# A helical minibinder against diguanylate cyclase

We start with an 83-residue minibinder whose three helices lie against a largely helical surface of its target, a diguanylate cyclase.

The starting design: SKMVKELEKAFAKIIKKRTKRVYKHFLNSSDWDLGQKVIKQAIPLNMRYFKEMKKQIKKLKKLLKKMAGKGGSKKAKKLLKKN

The target, which may be one domain of the enzyme: MNSNLTSAELAVISEIEATSSLLRLVTRLTGLRFAAIAKVTDSSWTACAVYDEINFGLEPGHELKLEATLCNELRQHRQPIVINELATDAVYAEHPVPKLYGFQSYFSLPIVFPNGDFFGTLCGLDTLPAQLDDHDTLDTLKVFCTLIASTLYAHYQLQEIQEVTA

The structures and binding effects we discuss may be plausible, but all are computed rather than measured.

On the binder's first helix, Leu7, Phe11 and Ile15 cover a mostly nonpolar patch that includes target Leu22, Leu147, Thr151 and Ala154. The second helix follows the target from Asp136 to Thr165, with binder Tyr49 hydrogen bonding to target Thr151 along the way. The third helix rests near target Leu29. Each substitution is made in the best design so far, which we call the parent sequence.

## 1. Arg21Gln

Arg21Gln is expected to leave affinity about where it was. Binder Arg21, on the first helix, forms a salt bridge with target Glu15, whereas the shorter, neutral glutamine finds no lasting partner. We can infer that this charge pair contributes little, as is common when water competes for both charges. We keep arginine.

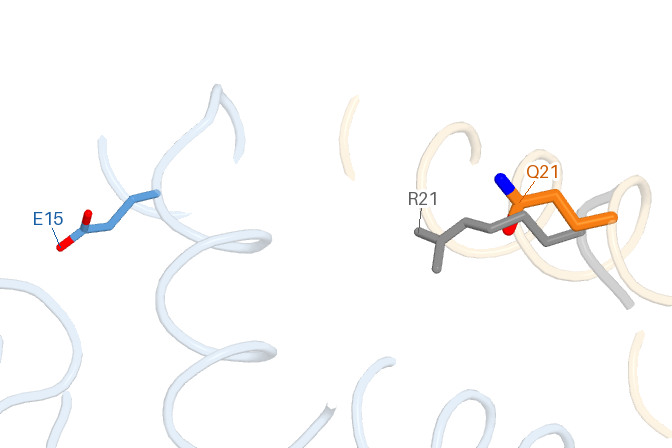
Arg21Gln beside target Glu15, with the old side chain in gray, the new one in orange and the target in blue. The close-ups each come from a single predicted structure, whose polar contacts are dashed; only those that persist from model to model count as bonds in the text.

## 2. Leu7Lys

With Leu7Lys, the design is predicted to bind far more weakly. In the parent sequence, binder Leu7 makes a hydrophobic contact with target Leu22. The variant cannot be placed reliably on the target, so we cannot say what the lysine touches. A likely explanation is the cost of bringing a charge onto a nonpolar patch. Leucine stays.

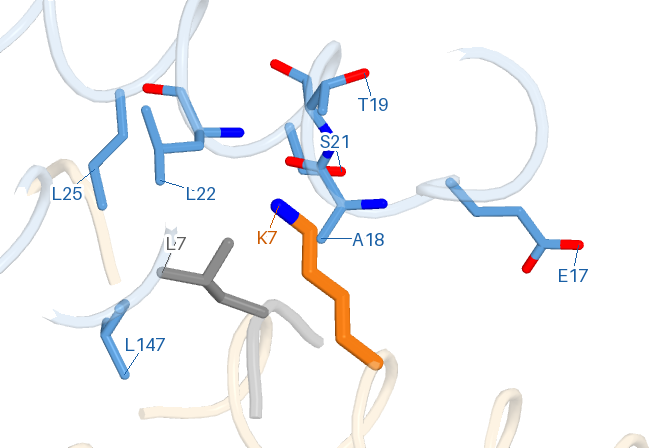
Leu7Lys, with the variant superimposed on the earlier design's pose, near target Ala18, Leu22, Leu25 and Leu147.

## 3. Ile14Val

The Ile14Val design is predicted to bind about as tightly as the parent sequence. On the first helix, isoleucine touches target Glu15 and Thr151, while valine, one carbon smaller, only grazes Thr151. Elsewhere, some contacts form and others disappear. The full reach of isoleucine seems dispensable, but we do not carry valine forward.

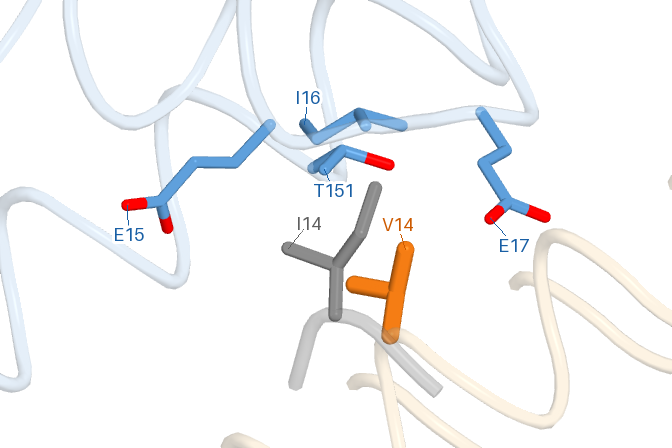
Ile14Val with target Glu15, Ile16, Glu17 and Thr151.

## 4. Arg18Ile

Arg18Ile is expected to reduce affinity. Binder Arg18 extends from the first helix along target His155, Leu158 and Gln159, and hydrogen bonds to Gln162. Isoleucine retains only His155. Arginine probably suits this site because it combines a long chain for packing with a polar tip, and isoleucine has neither the length nor the tip. Arg18 remains.

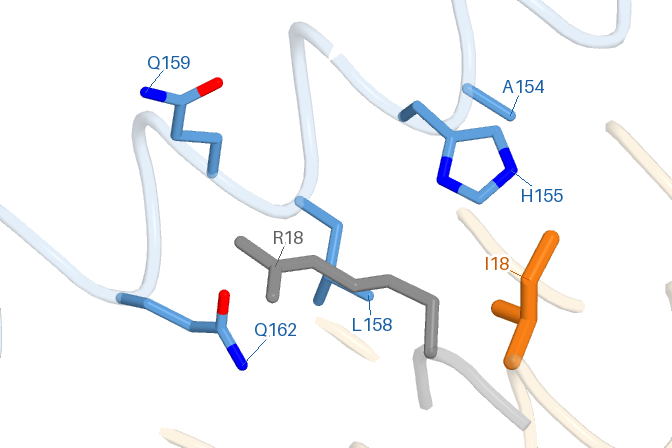
Arg18Ile among target His155, Leu158, Gln159 and Gln162.

## 5. Met67Asp

For Met67Asp, the prediction is weaker binding. Near the end of the binder's second helix, methionine lies against target Leu29 and Asp136. Aspartate gives up that packing and puts a negative charge near target Asp134 and Asp136. Repulsion and lost hydrophobic contact may both contribute, so we keep methionine.

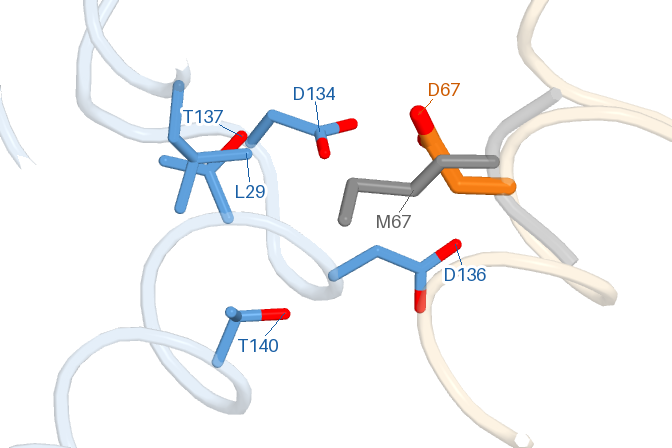
Met67Asp near target Leu29, Asp134 and Asp136.

## 6. Leu79Glu

Leu79Glu makes little difference to predicted affinity. On the third helix, leucine meets target Leu25, Arg28 and Leu29. Glutamate holds no persistent contact, even with that arginine. This part of the interface may contribute little, or changes elsewhere may compensate, such as a new hydrogen bond from binder His25 to target Thr165. The parent sequence is still our starting design.

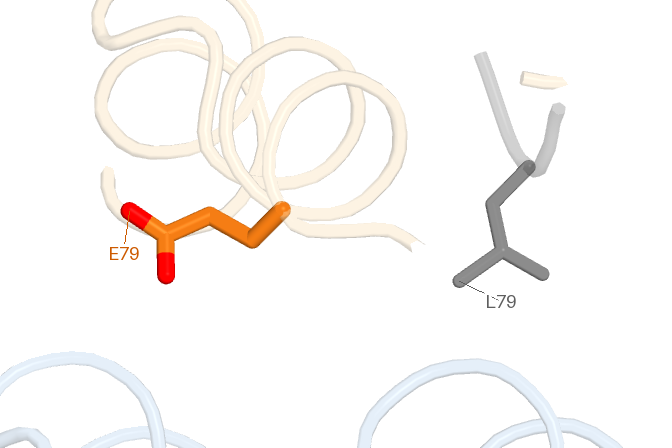
Leu79Glu, with the old binder superimposed on the new pose and no target residue near enough to draw.

## 7. Ile14Ala

Ile14Ala is expected to enhance affinity. Where isoleucine touches target Glu15 and Thr151, alanine sits against target Ile16, and farther away binder Lys75 picks up target Arg28. A lone methyl group may let the first helix settle more comfortably beside the target loop at Ile16, something the branched valine may still be too bulky to allow. Ala14 becomes part of the parent sequence.

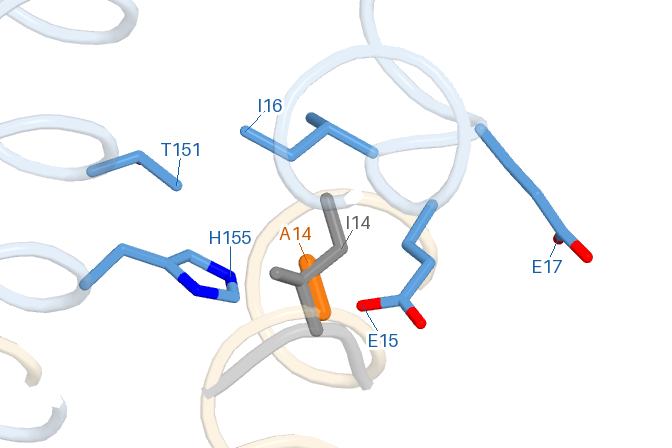
Ile14Ala with target Glu15, Ile16, Thr151 and His155.

## 8. Gln56Met

Gln56Met is expected to reduce affinity sharply. Glutamine, on the second helix, contacts target Thr146 and Leu147. Methionine keeps both and adds target Val143, while binder Lys75 loses target Arg28. These contacts do not explain so large a drop. The polar amide may matter, and we should notice that touching more residues need not improve a design. We retain Gln56.

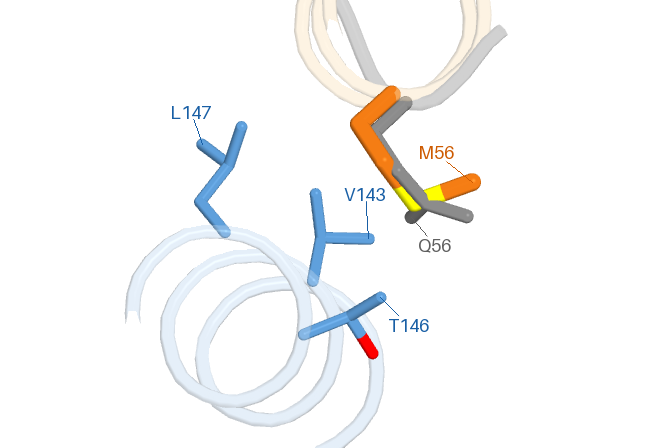
Gln56Met beside target Val143, Thr146 and Leu147.

## 9. Leu60Val

The Leu60Val design is predicted to bind much more weakly. Leucine, on the second helix, rests against target Phe144, and valine touches both Phe144 and Val143. On the first helix, however, binder Phe11 and Ile15 lose target Thr151, and Ile15 also loses target Ala154. The shorter side chain, branched close to the backbone, may shift how the whole binder sits. Leu60 stays.

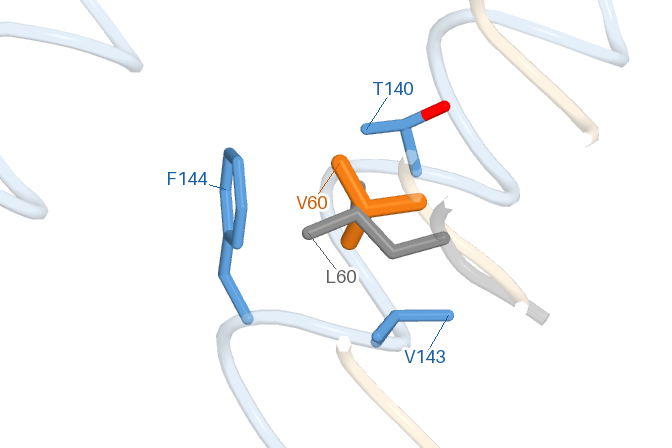
Leu60Val with target Thr140, Val143 and Phe144.

## 10. Phe11Tyr

With Phe11Tyr, we expect lower affinity. In the parent sequence, the ring nestles among target Ile16, Ala18, Leu22, Leu147, Ile148 and Thr151. Tyrosine holds only the leucines, and binder Ile15 loses target Thr151, Ala154 and His155. The added hydroxyl probably fits poorly in this mostly nonpolar pocket and disturbs the neighboring turn of helix. We keep phenylalanine.

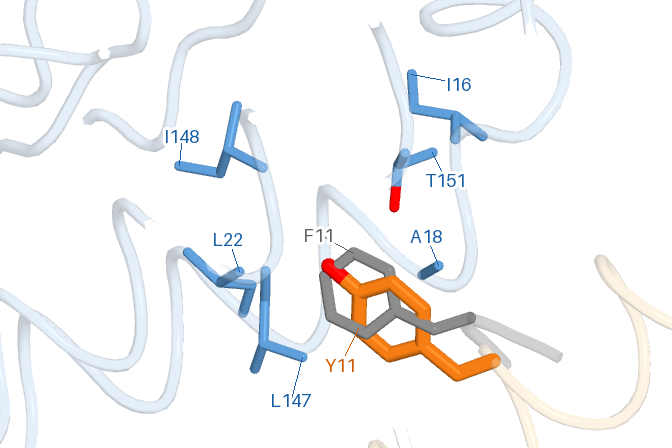
Phe11Tyr among target Ile16, Ala18, Leu22, Leu147, Ile148 and Thr151.

## 11. Ala10Leu

Ala10Leu gives a design that is predicted to bind more weakly. At this first-helix position, alanine and leucine both touch target Glu17 and Ala18, so the extra bulk finds no new partner. Binder Lys75 also loses target Arg28. Crowding is possible, although the contacts alone do not establish a cause. Alanine remains.

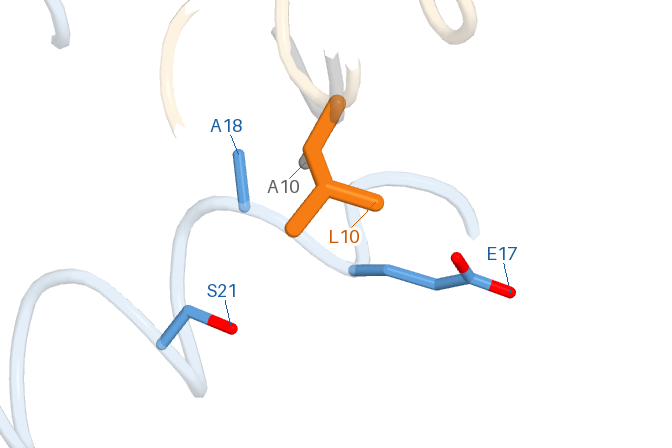
Ala10Leu near target Glu17, Ala18 and Ser21.

## 12. Ala10Ser

Predicted affinity is essentially unchanged by Ala10Ser. Serine keeps alanine's contact with target Ala18 and drops the one with Glu17. Taken with the leucine result, this suggests that small size matters more here than strictly nonpolar chemistry. The parent sequence keeps Ala10.

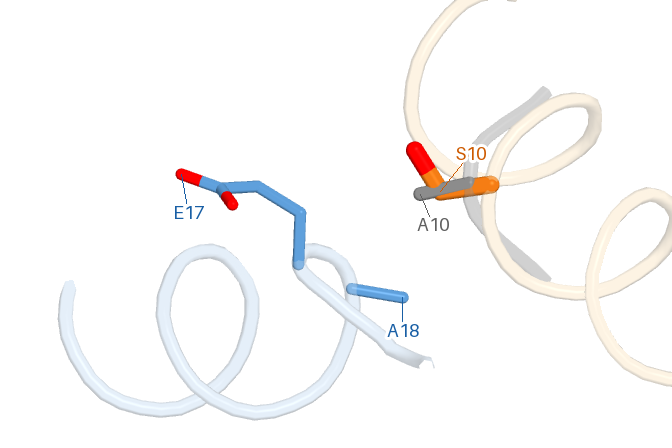
Ala10Ser beside target Glu17 and Ala18.

## 13. Ala14Glu

Ala14Glu is expected to reduce affinity. Like alanine, glutamate touches target Ile16, and new polar contacts appear elsewhere, including a salt bridge from binder Glu6 to target Arg24. But binder Phe11 loses target Leu22 and Thr151, and binder Ile15 loses Thr151 too. A longer, charged side chain near target Glu15 may unsettle the central packing by more than the polar gains repay. We stay with Ala14.

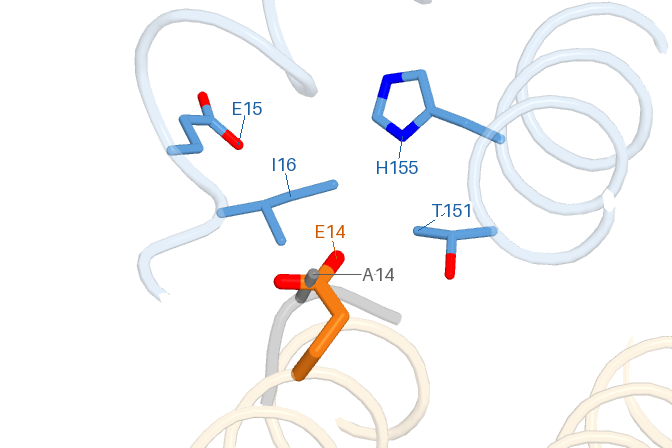
Ala14Glu with target Glu15, Ile16, Thr151 and His155.

## 14. Leu60Met

For Leu60Met, much weaker binding is predicted. Methionine meets target Phe144 just as leucine does, and the loss of contact between binder Lys75 and target Arg28 hardly accounts for the effect. Since valine also fares badly, hydrophobicity alone seems insufficient, and the site may need leucine's particular shape. Leu60 is retained.

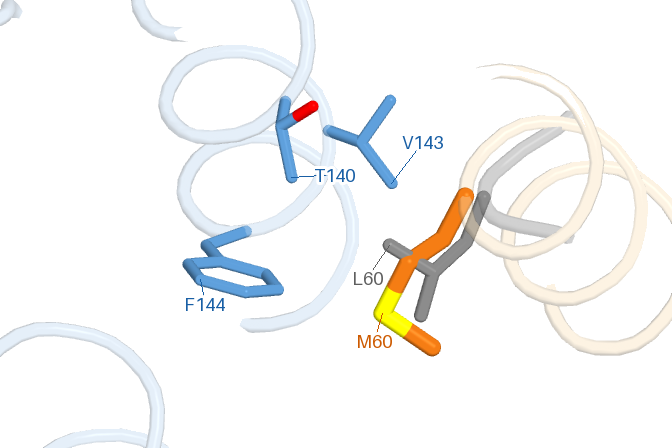
Leu60Met near target Thr140, Val143 and Phe144.

## 15. Leu45Val

The Leu45Val design is predicted to bind more tightly. From the second helix, valine touches the same target residues as leucine: Ala154, Gln157 and Leu158. Elsewhere, binder Glu52 gains target Thr146, while binder Val38 and Lys75 lose target Ile161 and Arg28, respectively. The contacts offer no clear explanation, though a smaller side chain may let the helices fit together more easily. We carry Val45 forward.

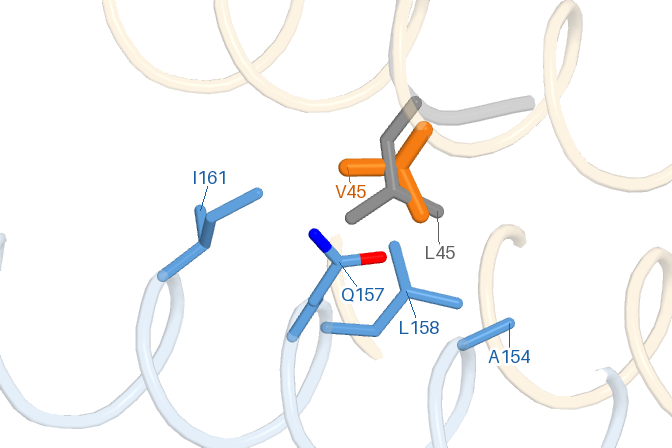
Leu45Val among target Ala154, Gln157, Leu158 and Ile161.

## What this target wants from a binder

The best design overall is Ile14Ala+Leu45Val. It is predicted to bind far more tightly than the starting design, and its interface is modelled with confidence.

Its sequence: SKMVKELEKAFAKAIKKRTKRVYKHFLNSSDWDLGQKVIKQAIPVNMRYFKEMKKQIKKLKKLLKKMAGKGGSKKAKKLLKKN

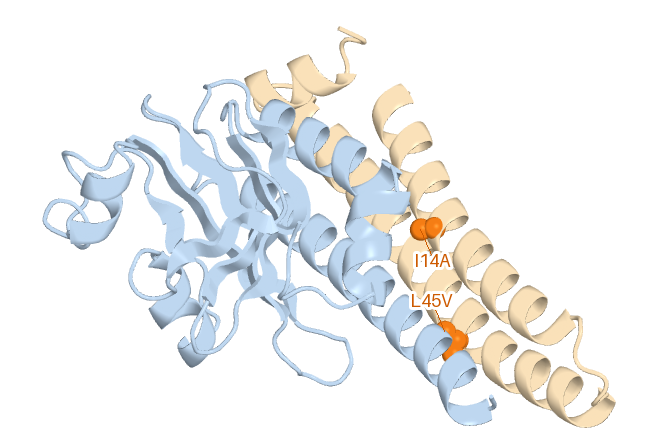
The whole final complex, with the target in pale blue, the binder in pale orange and the Ile14Ala+Leu45Val side chains as orange spheres.

The predictions favor a nonpolar center, with binder Leu7 against target Leu22 and binder Phe11 between target Leu22 and Leu147. Around it, they favor a long Arg18 reaching target Gln162, a polar Gln56 beside target Thr146, Leu60 against target Phe144, and an uncharged Met67 by target Leu29. They also reward compact side chains: alanine at binder position 14, valine at 45, and alanine or serine at 10. Binder positions 21 and 79 tolerate the substitutions tried, while other contacts, including those of Ile15 and Tyr49, remain untested.

On the binder, the predictions argue against lysine at 7, acidic residues at 14 or 67, bulk at 10, a ring hydroxyl at 11 and isoleucine at 18. They also warn against seemingly mild exchanges, namely methionine at 56 and valine or methionine at 60. This surface appears to prefer side chains of the right size and shape over ones that are simply larger or more hydrophobic.